# Shaping a nanobody against a cyanobacterial antitoxin protein

The starting design is a 113-residue nanobody with no clearly defined way of sitting on its target, an antitoxin Xre/MbcA/ParS-like toxin-binding domain-containing protein from Cyanobacteriota.

Target sequence, possibly a single domain: MVLLKAVRRAGEELGLKPQEIDQAIGKRARYSSSERLPKGNNRNFVRQMKVQIQSSMDPHTQQMMIASVLRLHRSLSALVGGDITLMRHWMATANRHTGGVPREQLQDPGQLVKLVQYLDAMRGRP

Starting nanobody: QVQLQESGGGLVQPGGSLRLSCAASGTTISYIFLGWYRQAPGKERELVASIFRGSGPHYAESVEGRFTISRDNVKNTLYLQMNSLKPEDTAMYYCRDTVFGSWGQGTQVTVSS

This is the structural model for those sequences.
Amino acid sequence: MVLLKAVRRAGEELGLKPQEIDQAIGKRARYSSSERLPKGNNRNFVRQMKVQIQSSMDPHTQQMMIASVLRLHRSLSALVGGDITLMRHWMATANRHTGGVPREQLQDPGQLVKLVQYLDAMRGRP
Amino acid sequence: QVQLQESGGGLVQPGGSLRLSCAASGTTISYIFLGWYRQAPGKERELVASIFRGSGPHYAESVEGRFTISRDNVKNTLYLQMNSLKPEDTAMYYCRDTVFGSWGQGTQVTVSS
Repeated sequence: MVLLKAVRRAGEELGLKPQEIDQAIGKRARYSSSERLPKGNNRNFVRQMKVQIQSSMDPHTQQMMIASVLRLHRSLSALVGGDITLMRHWMATANRHTGGVPREQLQDPGQLVKLVQYLDAMRGRP
Repeated sequence: QVQLQESGGGLVQPGGSLRLSCAASGTTISYIFLGWYRQAPGKERELVASIFRGSGPHYAESVEGRFTISRDNVKNTLYLQMNSLKPEDTAMYYCRDTVFGSWGQGTQVTVSS
């Protein structure tokens, strides 16, 4: 699909690994590694892990995430004059105005929207 | 069109220091995305240091701990303090304000005995 290829390319220019892009747009399981208690035998543990790994993103949210990543890429690119190195530095650097590291914030739909709004507001200022 | 002018380059011995300056003529530096780049002979231009609105400075791994980017809003000037200079730092140094898209003419830094 054309949008999927475009968003993966945008993610690469933003400095995301392929698995990070796919996770953000619901093409990779979003298992949290913070919950750990090995109970019972290994077969039961593996089954519980599979259930947690198989959570899927609803198609509407997926389209919203794809569109938001593409918008973030466009807005950031405009601000840095197309300099991919600056885009990657911005994505990787803690920003007190966005409240975190943009590369990490991108994974959460609410925080991704805030990143887009922040960049769009900066584009509206001389 | 913003014109950026770099200065402060020169010839220095290994271990020495230089302070580069970047000033804009005809307008104020935007203070949104500012950076220092360098280009050694036969090499591609590379980002050395940057400072973003809302973020602390960022440095290339090869210069971290030795170079410091800063700005003086009163003087409308971007600086690059370069300490513990090495022959590998020899290059033409450029400043850039990405909002205006301009490059300066550069200032040569040569580190040799």

All structures and effects here are computed predictions, and real binding may differ. Numbering runs sequentially along each chain, without an antibody scheme. Each trial makes one substitution in the reference, the best nanobody so far, and only improvements are carried forward.

## 1. G54T

What happens when G54, in the binder's CDR2 loop and with no established partner, becomes threonine?

Predicted affinity falls, so glycine stays. Neither version can be placed reliably on the target, leaving no contacts to explain the difference.

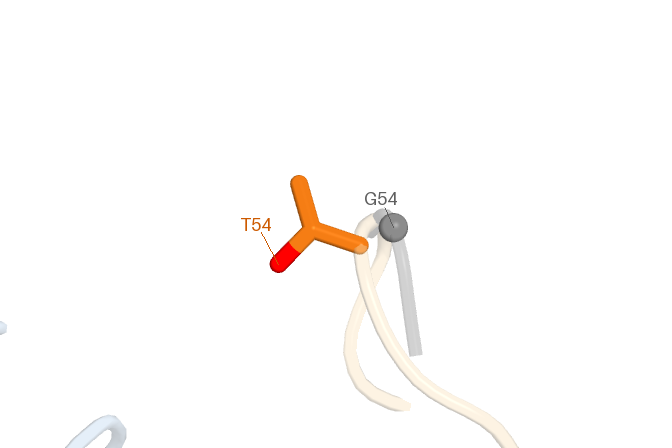
G54T, with the old binder laid onto the new pose, uses gray for the old residue, orange for the new and blue for target residues, though none is near enough to draw here. Each close-up shows one of several predicted models, with close polar atoms joined by dashes; some don't hold up in repeat predictions, and the text doesn't count them.

## 2. F33V

F33 in CDR1 also has no established contacts. What comes of trading its ring for a compact valine?

The variant is predicted to bind more tightly and becomes the reference. It adopts a defined pose, with V33 against the target's V80. A small hydrophobic group probably fits where the ring is too bulky.

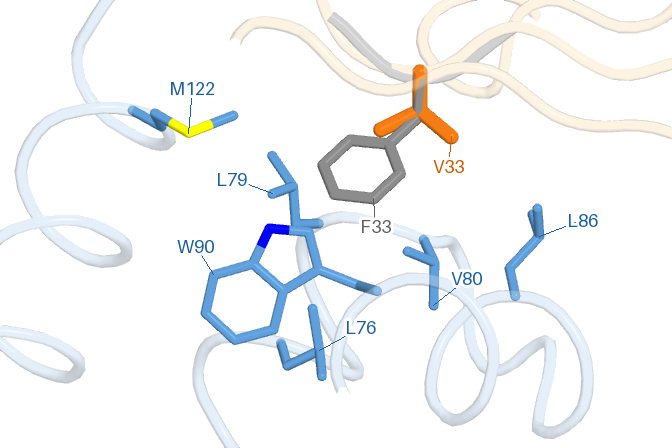
F33V is shown with target residues L79, V80, L86 and W90.

## 3. S50D

S50 in CDR2 grazes the target's L86 and H89. How does aspartate fare there?

Computed binding goes down sharply, and the pose becomes uncertain. A likely cause is the cost of shielding a charge from water beside leucine.

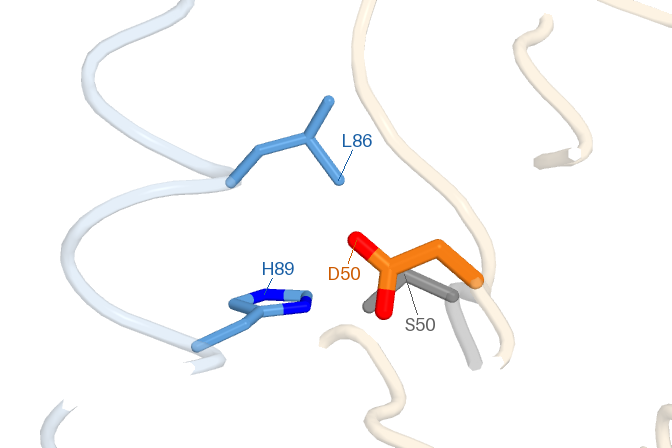
S50D is laid onto the earlier pose beside target L86 and H89.

## 4. Y59H

Y59 in CDR2 makes no consistent contact with the target. Does histidine change anything?

The substitution is predicted to be harmless but offers no gain, so tyrosine remains. Histidine finds no regular partner either, which probably explains the indifference.

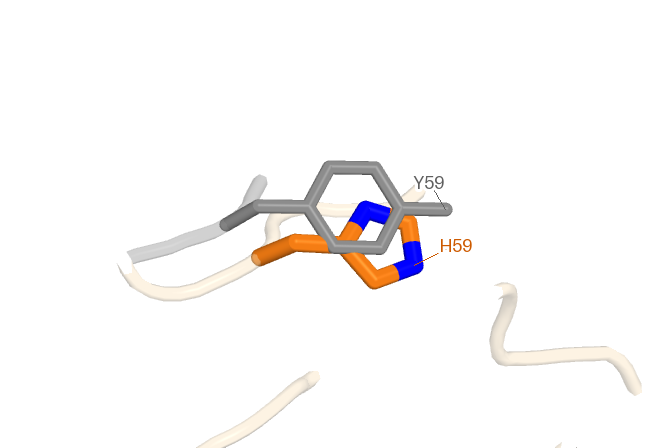
Y59H appears with no target residue near enough to draw.

## 5. R53N

R53 in CDR2 rests against the target's H97, hydrogen-bonds through its backbone to target Y118, and lies near the like charge of target R125. What does neutral asparagine do?

Predicted affinity is lower, and arginine stays. N53 keeps the backbone bond, removes the charge pairing and leans on target M122 instead of H97. These contacts do not clearly explain the decline.

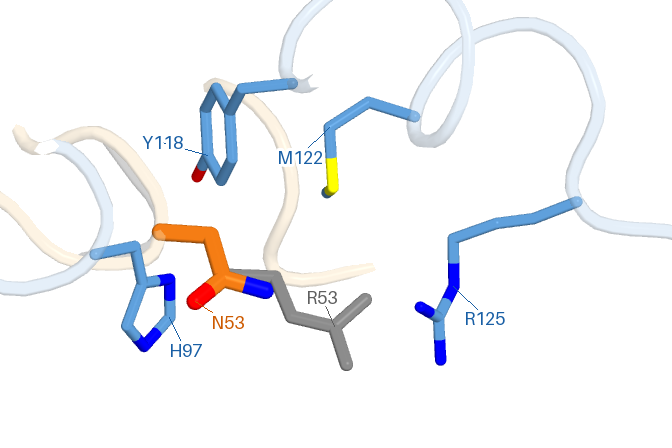
R53N is shown among target H97, Y118, M122 and R125.

## 6. G56S

G56 in CDR2 brushes the target's T93 and A94. Is there room for serine?

Computed binding is essentially unchanged, and glycine is retained. Serine makes the same glancing contacts, suggesting that it fits but adds nothing useful.

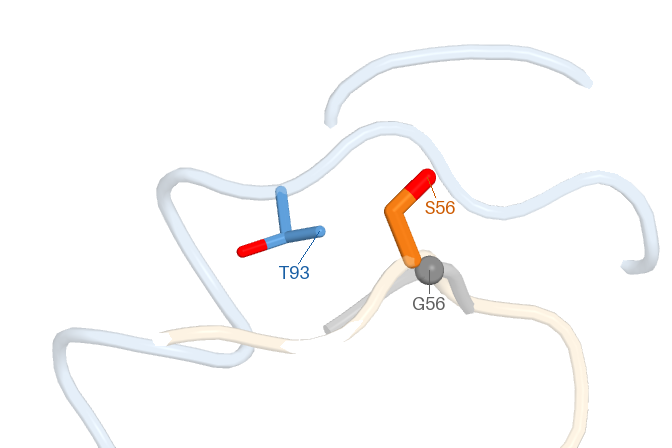
G56S appears beside target T93.

## 7. R53S

Return to R53, with its target neighbours H97, Y118 and R125. What if it shrinks to serine?

Predicted affinity holds level, so the reference stands. The backbone bond to Y118 survives, the H97 contact goes, and binder S55 gains a hydrogen bond to the backbone of target A94. Arginine's side chain seems dispensable, although the new bond may offset its loss.

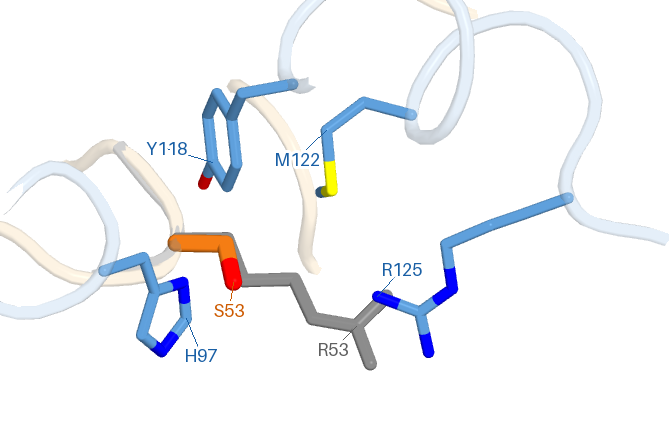
R53S is shown with target H97, Y118, M122 and R125.

## 8. G54S

In the present reference, G54 forms a backbone-to-backbone hydrogen bond with the target's R96. How does serine compare?

This substitution is predicted to be very harmful, and no reliable pose remains. With threonine also unfavorable earlier, the loop may need glycine's backbone freedom or the close approach it allows.

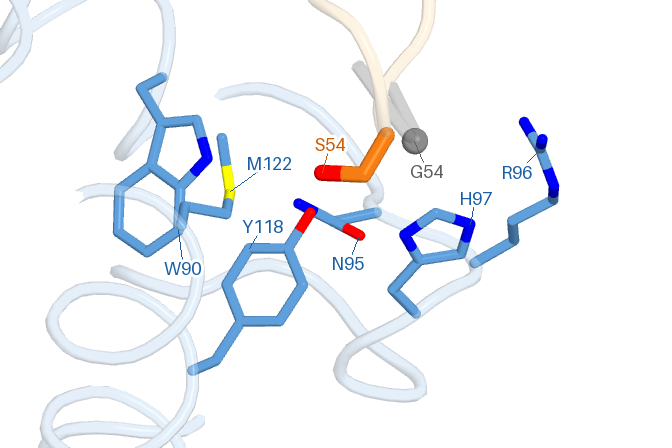
G54S is laid onto the earlier pose near target N95, R96, H97 and Y118.

## 9. F52W

F52 in CDR2 nestles among the target's hydrophobic V80, L86 and W90. What does the larger tryptophan bring?

The variant is predicted to bind far more weakly and loses its defined placement. The likely reason is that phenylalanine already fills the space, leaving too little for a double ring.

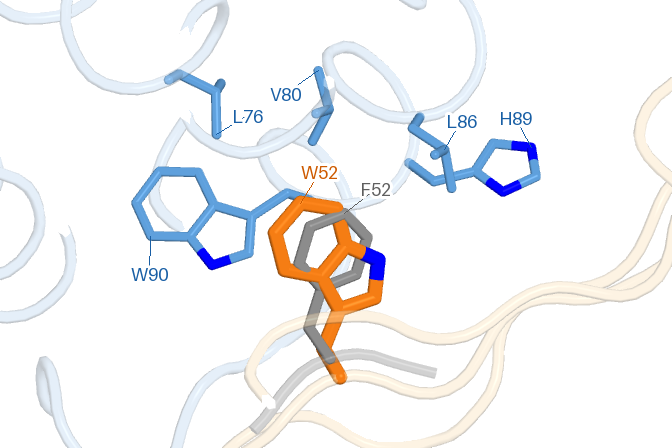
F52W appears among target V80, L86, H89 and W90.

## 10. S55Q

S55 in CDR2 hydrogen-bonds to the target's N95. What follows from lengthening it to glutamine?

Predicted affinity rises, and S55Q joins F33V in the reference. Q55 hydrogen-bonds to the backbone of target W90 and T93 and lies against both and N95. Binder H58 also gains packing and a hydrogen bond with target T93. Glutamine's reach probably brings its amide to backbone groups that serine cannot use.

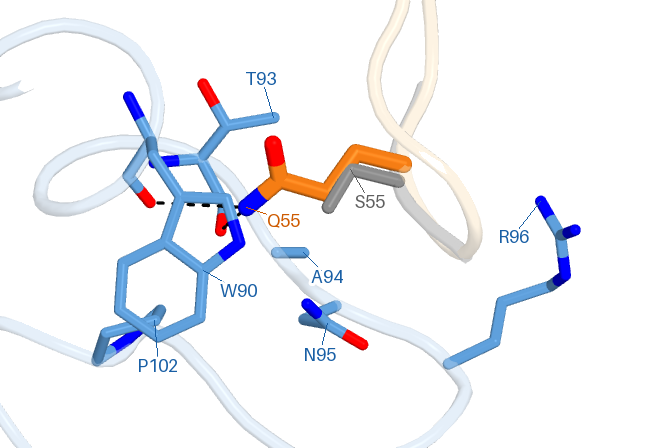
S55Q is shown with target W90, T93, A94 and N95.

## 11. T98Q

T98 in CDR3 hydrogen-bonds to the backbone of the target's L79 and sits against its V80. How does glutamine do here?

Computed binding goes down, so threonine stays. Q98 contacts target V80 and L86 but loses the hydrogen bond. Binder L47 also parts from target T85, and binder H58 from target T93. The longer side chain may both miss the backbone and nudge the nanobody aside.

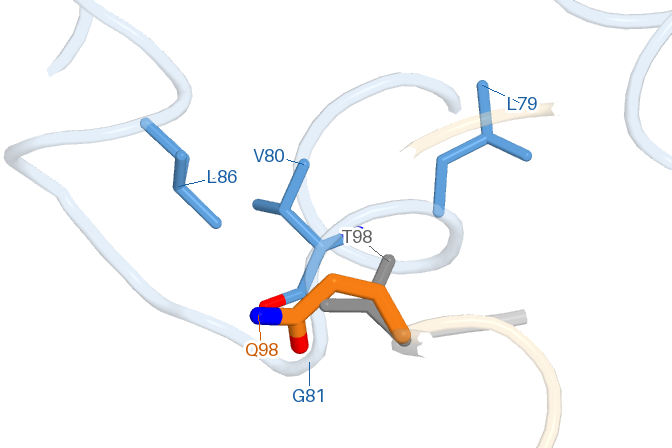
T98Q appears beside target L79, V80, G81 and L86.

## 12. R53I

R53 still meets the target's H97 and bonds through its backbone to target Y118. What about hydrophobic isoleucine?

Predicted affinity is about the same, and arginine is kept. I53 holds the H97 contact without the Y118 bond, suggesting that neither that bond nor the positive charge is essential.

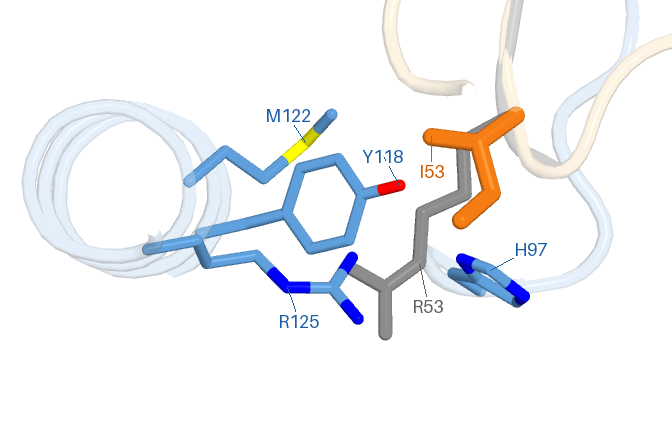
R53I is shown near target H97, Y118, M122 and R125.

## 13. H58Y

H58 in CDR2 lies against the target's H89 and T93, hydrogen-bonding to the latter. How does tyrosine compare?

The substitution is predicted to be helpful and enters the reference. Y58 gives up T93 and settles against target T85 and H89. That histidine also gains a contact with binder F52 and a hydrogen bond with the backbone of binder G56. A closer fit around H89 plausibly outweighs the lost bond.

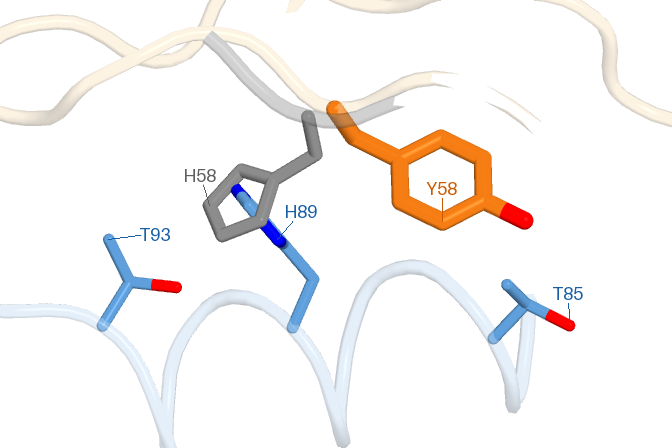
H58Y appears with target T85, H89 and T93.

## 14. V33D

V33 rests on the target's V80. What happens with aspartate, similar in size but charged?

Predicted affinity falls steeply, so valine stays. D33 only skims target L79. Binder I32, F52 and T98 lose their packing with target M122, H89 and V80 respectively, although binder R53 picks up M122. A carboxylate probably suits this hydrophobic patch poorly and unsettles its surroundings.

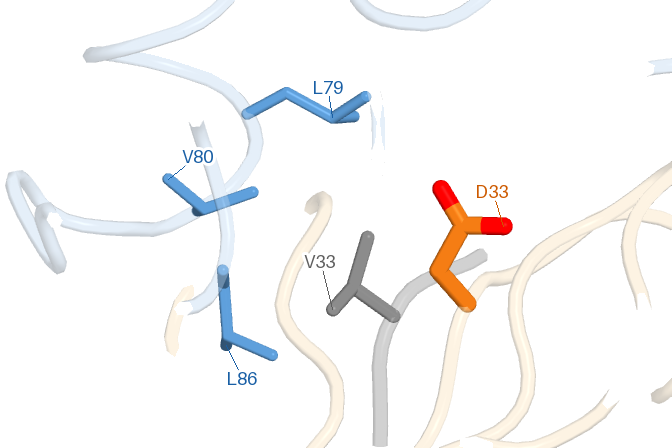
V33D is shown beside target L79, V80 and L86.

## 15. V99A

V99 in CDR3 leans on the target's L79. What does trimming it to alanine do?

Computed binding holds steady, and the reference keeps valine. A99 exchanges the packing for a backbone-to-backbone hydrogen bond with L79, perhaps an even trade.

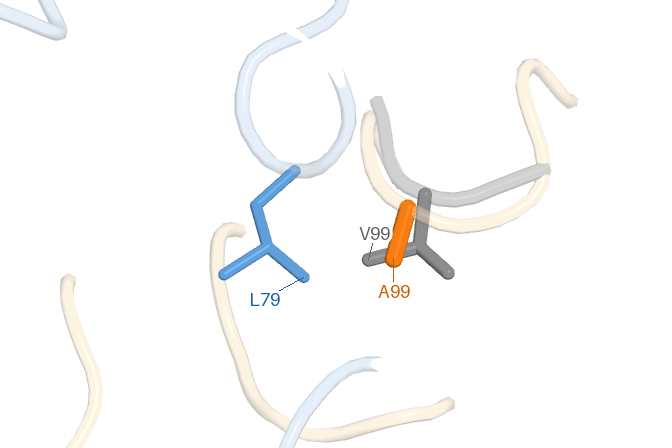
V99A appears next to target L79.

## 16. P57T

P57 in CDR2 makes only faint contact with the target's H89. Does switching to threonine matter?

Predicted affinity is much lower, and the nanobody no longer has a dependable pose. So light a contact hardly explains this; proline's rigid ring may instead hold CDR2 in shape.

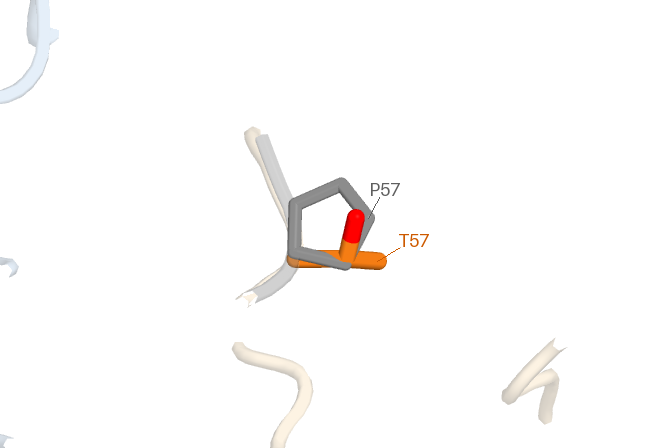
P57T is laid onto the earlier pose, with no target residue near enough to draw.

## What the predictions favor

The best design carries F33V, S55Q and H58Y. It is predicted to bind far more tightly than the start, with moderate confidence in the modelled interface.

Final nanobody: QVQLQESGGGLVQPGGSLRLSCAASGTTISYIVLGWYRQAPGKERELVASIFRGQGPYYAESVEGRFTISRDNVKNTLYLQMNSLKPEDTAMYYCRDTVFGSWGQGTQVTVSS

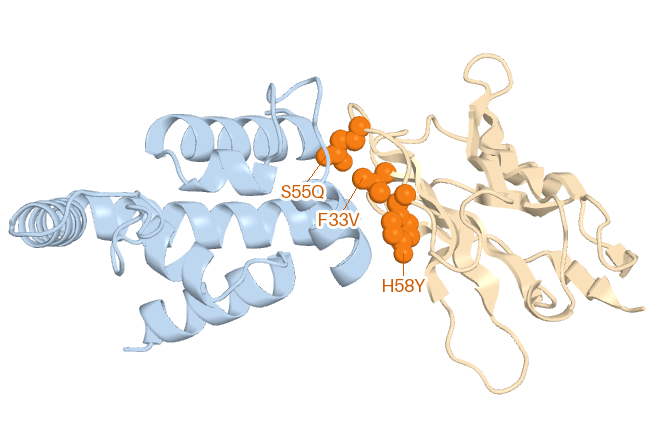
The whole final complex shows the target in pale blue and the binder in pale orange, with the side chains from F33V, S55Q and H58Y as orange spheres.

The predictions favor closely sized hydrophobic groups on the target's helical surface: binder V33 against target V80, and binder F52 among target V80, L86, H89 and W90. Beside them, binder Y58 offers an aromatic ring to target T85 and H89. Binder I32 and L47 add packing, and binder Y37 hydrogen-bonds to target D83, though no trial tests these positions.

Polar side chains do best when their length suits the target's backbone: a long glutamine at binder position 55 and a short threonine at 98. In CDR2, G54 and P57 appear worth preserving, probably for loop shape. Binder positions 56, 59 and 99 accept the substitutions tried, while 53 accepts serine or isoleucine but fares worse with asparagine.

On the binder, the predictions argue against aspartate at 33 or 50, a bulky ring at 33, tryptophan at 52, glutamine at 98, an added side chain at 54 and threonine in place of proline at 57.